Student: Which surface of the target, a Spo0A C-terminal domain-containing protein, does this minibinder cover?

The target sequence is: MIVSELSTQVNDLLRPMGITRNLSAYSILCQCLELVCEQEDRLQAVEKDIYTPIADRRRCEPKAIQSAVRRAAKGAWLTNPEYVQQLAGYPLTGAPSAVQFIEMLYNALVRAA

The starting binder is: SPNLTPEERQDEREDRAVEEQAEAFRQYQARARELKAAGKLTPEVEREADRILDREGPFKALAYLQAQ

Tutor: It covers a largely basic surface. Binder helix 1 runs past the target's Lys63, Arg71, Lys74, Leu78 and Thr79, while helix 2 meets its stretch from Arg15 to Asn22. All structures and binding outcomes here are computer predictions, not measurements. Each round mutates the binder that is best so far, the incumbent.

Student: What do E14F, E19K, D54T and E56D do in round one?

Tutor: They are predicted to be very damaging, and no reliable complex emerges. Binder Glu14, Glu19 and Asp54 originally pair with the target's Arg71, Lys74, Arg15 and Arg21, so lost charge pairing is a plausible cause.

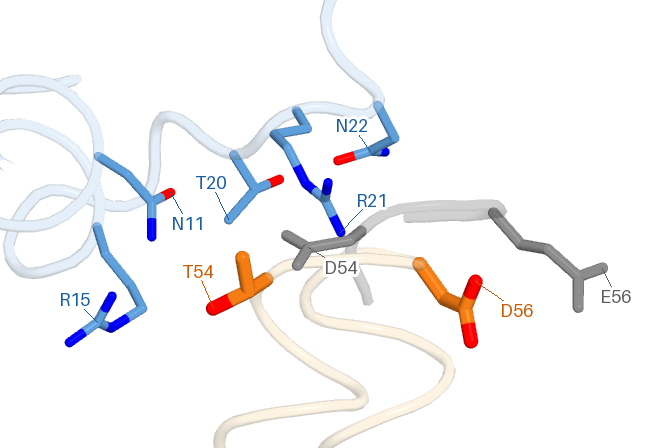
D54T and E56D near target Arg15, Arg21 and Asn22, with old side chains gray, new ones orange and target residues blue. The close-ups each come from a single predicted structure, whose polar contacts are dashed; a bond that most other predictions lack is treated as absent in the text.

Student: What about E19D with D54W?

Tutor: That is a poorer predicted binder. Binder Asp19 keeps the salt bridge to target Lys74. Trp54 spreads across the target's Asn11, Arg15, Thr20, Arg21 and Tyr26, but this packing apparently cannot replace the aspartate's two salt bridges.

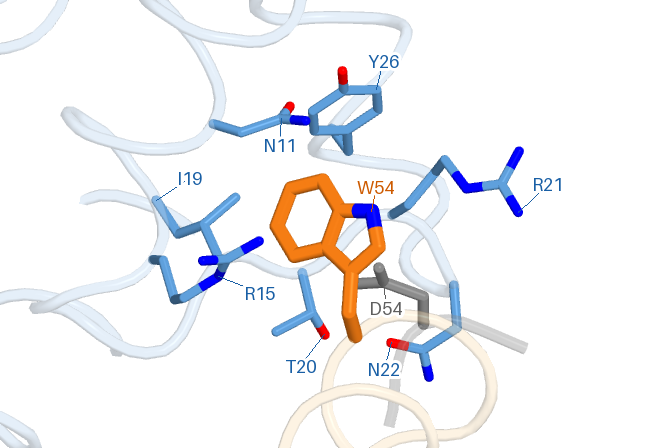
D54W beside target Asn11, Arg15, Arg21 and Tyr26.

Student: And D11E, D15R, D50E and D54R?

Tutor: A much weaker binder is expected, with no dependable pose. All four aspartates pair with target arginines in the incumbent, and turning two into arginines probably replaces attraction with repulsion.

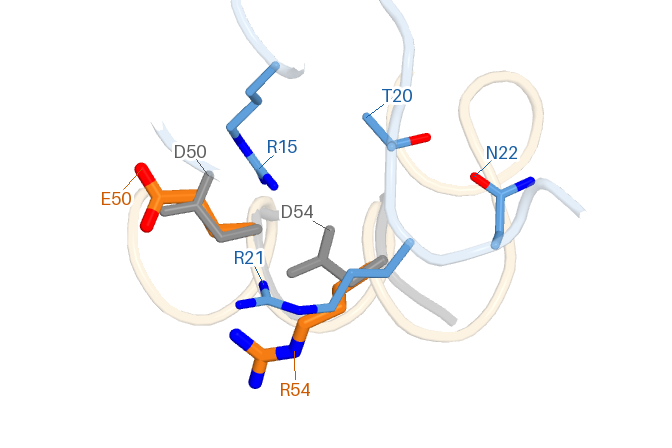
D54R and D50E, overlaid on the incumbent's pose, near target Arg15 and Arg21.

Student: How do E7T, E14H, R26D and R55Q fare?

Tutor: They are predicted to be strongly deleterious. The binder gives up acids that pair with target Lys63 and Arg71, and an arginine resting on Thr79. Its placement becomes too uncertain to blame any one change.

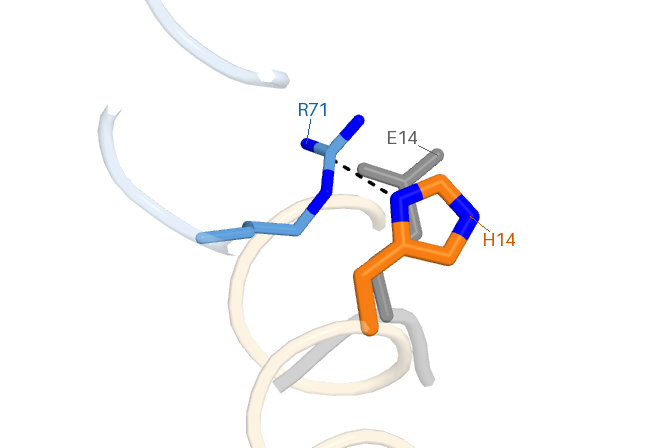
E14H beside target Arg71.

Student: What happens with V18R and A22S?

Tutor: The pair is predicted to be harmful. Binder Arg18 still lies against target Arg71 but trades Lys74 for Gly75. Ser22 hydrogen-bonds to target Thr79 and the Gly75 backbone, yet loses alanine's contact with Leu78. Small nonpolar side chains may suit this stretch better.

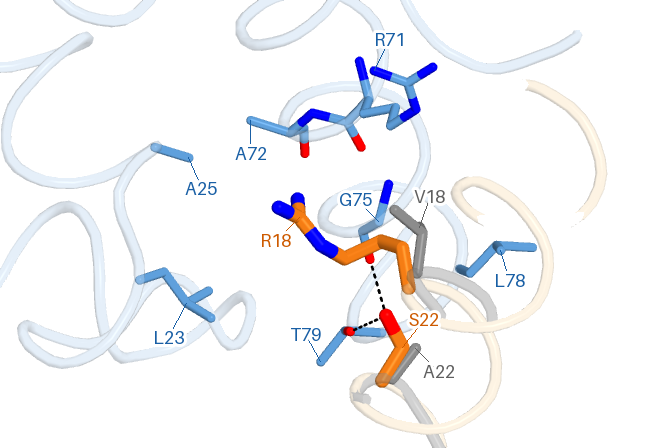
V18R and A22S facing target Arg71, Gly75, Leu78 and Thr79.

Student: Suppose the mutations are V18F, F25T, R26K and R55M?

Tutor: The result is a far poorer predicted binder, without a credible pose. Binder Val18 normally nestles against target Arg71 and Lys74, where a ring might not fit, though the packing of Phe25 and Arg26 on target Thr79 is also at stake.

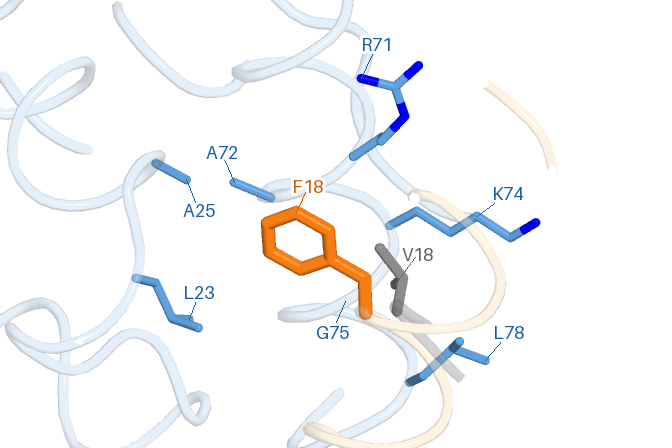
V18F near target Arg71, Lys74 and Gly75.

Student: What of A22H, F25Y, R26Y and R55L?

Tutor: These are predicted to be highly damaging, and the complex cannot be placed reliably. The first three put rings at binder positions that all touch target Thr79, so crowding is possible.

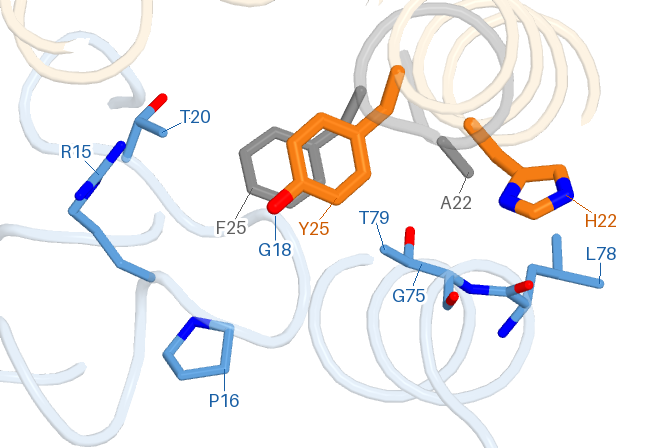
F25Y and A22H near target Gly18, Leu78 and Thr79.

Student: How does E14L go with D54Y?

Tutor: Expect a much weaker binder. Binder Leu14 keeps the packing on target Arg71 without the salt bridge. Tyr54 leans on target Asn11 and Arg21, but the bridges to Arg15 and Arg21 disappear, as does the backbone hydrogen bond to Asn22. Either mutation could be responsible.

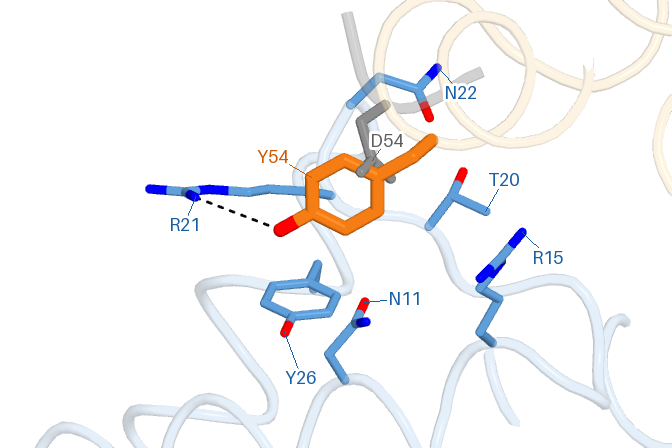
D54Y among target Asn11, Arg15, Arg21 and Asn22.

Student: And D15E with D50Q?

Tutor: They are predicted to be deleterious. The binder's longer Glu15 leaves target Arg71 for Arg70 and Lys74, and Gln50 makes no lasting contact. Target Arg15 loses its bridges to both binder positions 50 and 54, and the Lys63 bridge goes too.

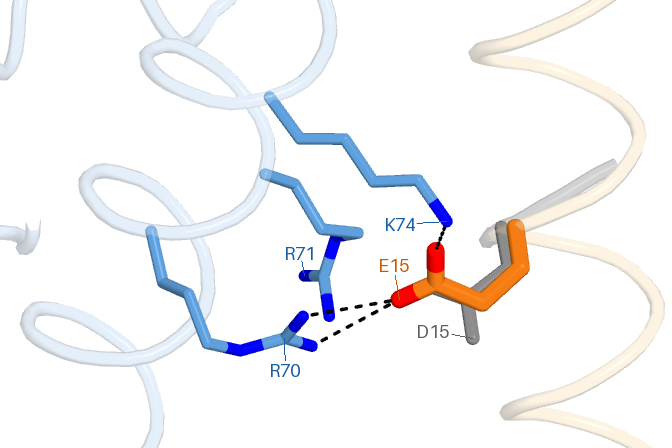
D15E near target Arg70, Arg71 and Lys74.

Student: What comes of D15Q, Q29L, L53T and G57T?

Tutor: A poorer predicted binder. Binder Gln15 only grazes target Arg71, its former salt-bridge partner, while Thr53 swaps leucine's packing on target Arg15 and Thr20 for hydrogen bonds. Leu29 and Thr57 touch little. New contacts elsewhere apparently fail to compensate.

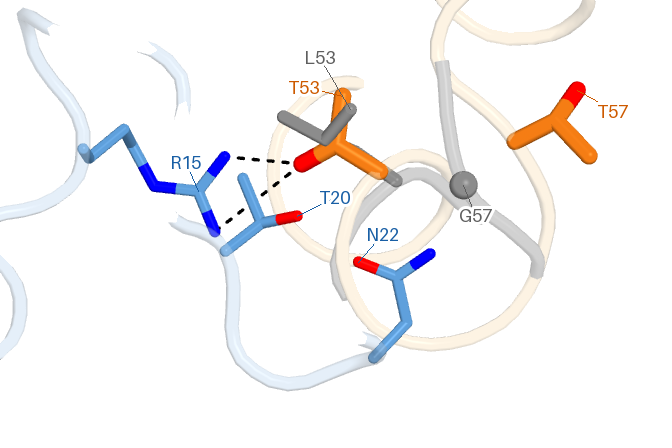
L53T and G57T near target Arg15, Thr20 and Asn22.

Student: What if E19R accompanies D54Y?

Tutor: That is predicted to be very harmful. Binder Arg19 reaches target Leu78 but puts a positive charge beside Lys74, formerly a salt-bridge partner. Tyr54 rests on target Arg21 and Asn22, again without the aspartate's bridges.

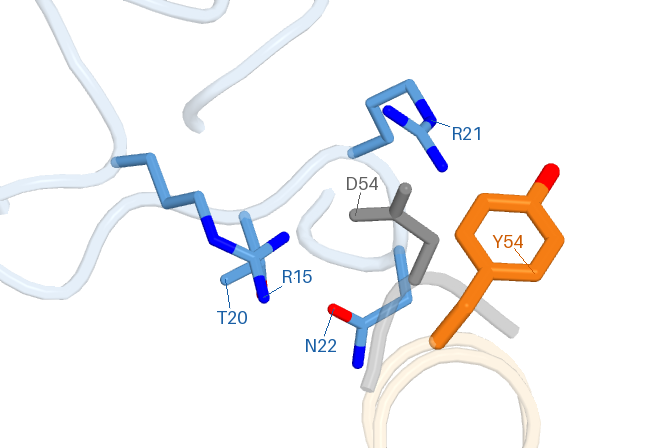
D54Y beside target Arg15, Arg21 and Asn22.

Student: How about D11Q and Q21K?

Tutor: This variant is expected to be a far weaker binder. Binder Gln11 holds target Arg71 by only a hydrogen bond, and Asp15 loses its bridge to that arginine too. Lys21, like the glutamine, just brushes target Leu23, so the loss around Arg71 seems the likelier cause.

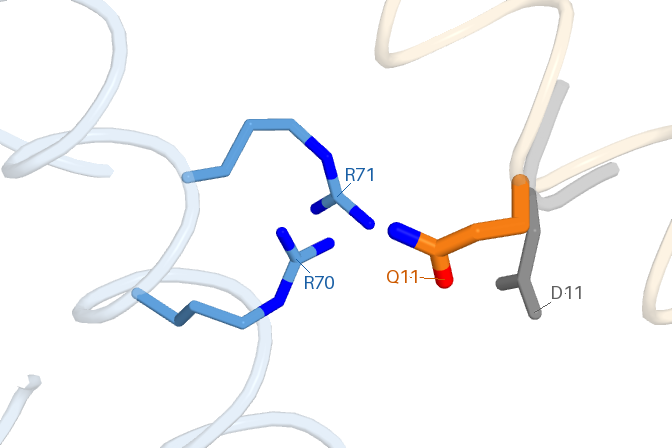
D11Q beside target Arg70 and Arg71.

Student: And D15E with V18F?

Tutor: They are predicted to be severely damaging, leaving no trustworthy pose. Both enlarge binder side chains that meet target Arg71. Both variants carrying V18F lack a clear pose, which suggests limited room there.

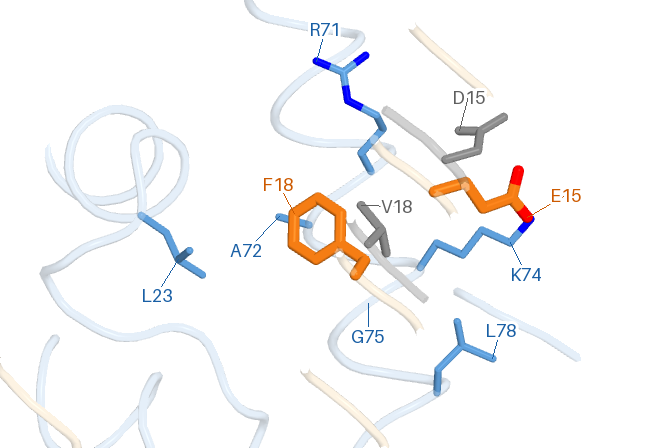
V18F and D15E near target Arg71 and Lys74.

Student: What do E14W and R26S give?

Tutor: A much poorer predicted binder. Binder Trp14 lies on target Arg71 without glutamate's salt bridge, and the short Ser26 scarcely reaches target Thr79. Binder Glu7 also lets go of target Lys63.

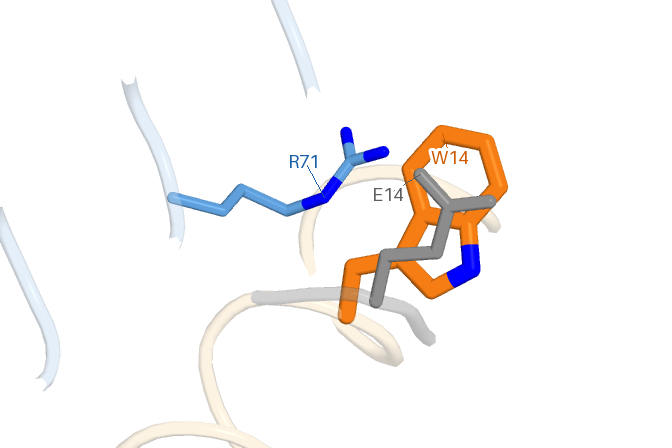
E14W against target Arg71.

Student: What about E14L with F25V?

Tutor: They are predicted to be beneficial, and this becomes the incumbent. Binder Leu14 packs on target Arg71, and the smaller Val25 retains contact with target Gly18 and Thr79. Binder Gln29 and Asp54 gain hydrogen bonds to the target backbone at Pro16 and Arg21, although Glu19 loses target Lys74. Perhaps the helices seat more closely. The design can evidently spare Glu14's charge, which points to D54Y in round eight, unless F25V compensates here.

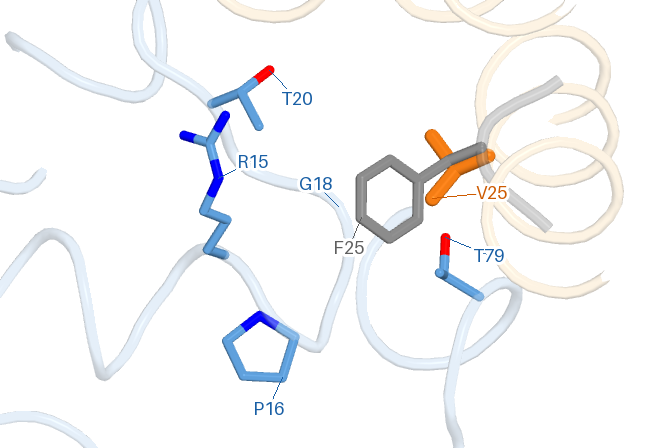
F25V near target Pro16, Gly18 and Thr79.

Student: On that incumbent, what do Q21H and D50L do?

Tutor: They are predicted to be advantageous and are carried forward. Binder His21 packs on target Leu23, which glutamine only skims. Leu50 barely reaches target Arg15, and that arginine loses its bridges to binder positions 50 and 54 while gaining packing from Leu53. The added packing may help, but round nine loses the same bridges, so the contacts explain this only partly.

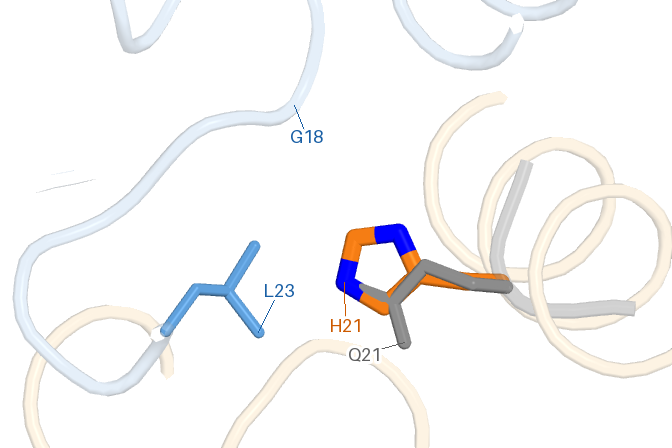
Q21H near target Gly18 and Leu23.

Student: What follows from Q29F, R55Y, G57S and Q66R?

Tutor: The design is expected to be a stronger binder and takes over as incumbent. Binder Phe29 replaces a backbone hydrogen bond with packing on target Pro16, and Tyr55 lies against target Arg21, both natural partners for a ring. Ser57 and Arg66 add little contact. Binder Asp54 moves its salt bridge from target Arg21 to Arg15, where Leu50 now packs, while His21 loses its packing on target Leu23. The rings are plausible contributors, but neither is tested alone.

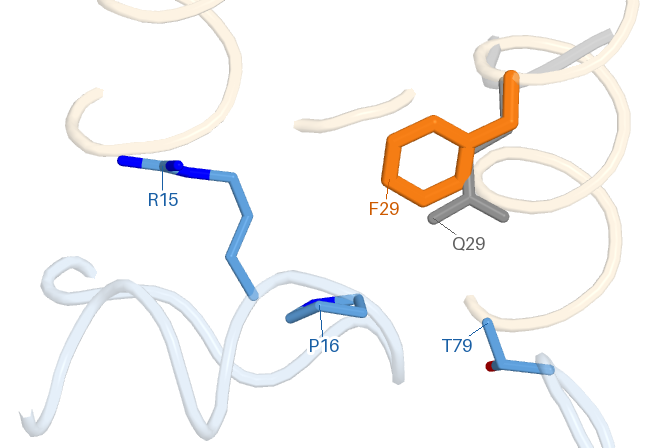
Q29F near target Arg15, Pro16 and Thr79.

Student: And D11Y, L14D, F29N and Y55E?

Tutor: The set is predicted to be strongly deleterious. Binder Tyr11 abandons the bridge to target Arg71 for contact with Arg70, although Asp14 supplies a new one. Asn29 and Glu55 give up the ring packing on target Pro16 and Arg21, and Leu50 and Asp54 release target Arg15. New salt bridges to target Lys74 and Arg21 do not appear to repay those losses.

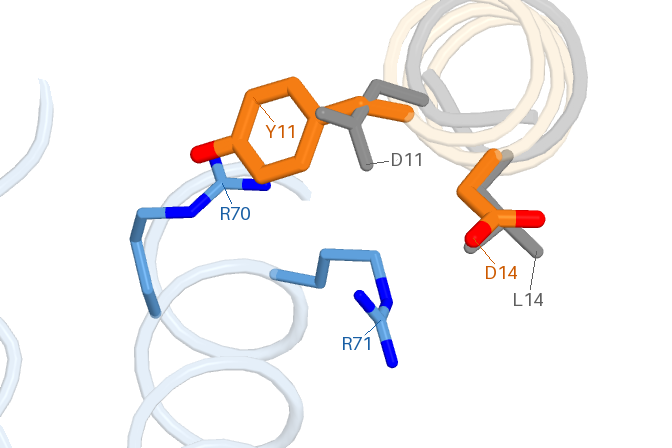
D11Y and L14D beside target Arg70 and Arg71.

Student: Which design is best overall?

Tutor: The one from round seventeen, a far better predicted binder than the start, with a confidently modelled interface. It carries E14L, Q21H, F25V, Q29F, D50L, R55Y, G57S and Q66R.

Its sequence is: SPNLTPEERQDERLDRAVEEHAEAVRQYFARARELKAAGKLTPEVEREALRILDYESPFKALAYLRAQ

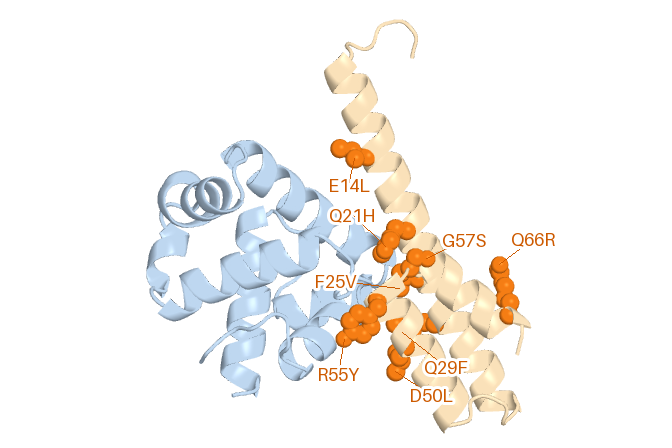
The final complex, with the target pale blue, the binder pale orange and side chains that differ from the start as orange spheres.

Student: So what does this target want from a binder?

Tutor: The predictions favor a few well-placed acids surrounded by close packing. Binder Asp11 and Asp15 pair with target Arg71, and Glu7 with Lys63. Binder Asp54 pairs with target Arg15 and bonds to the backbone of Arg21 and Asn22. Every variant replacing one of these four fares worse, though always with other mutations present.

Along helix 1, they favor compact nonpolar residues at binder positions 14, 18, 22 and 25, and the long Arg26 reaching target Leu78 and Thr79. Binder leucines at 50 and 53 cover target Arg15, and rings at 29 and 55 cover target Pro16 and Arg21.

They argue against positive charges at binder positions 15, 18, 19 and 54, which face basic target residues, against rings at 18, 22 and 54, and against trading the packing at 22 or 53 for hydrogen bonds. Since the mutations come in groups, each single-position preference remains an inference.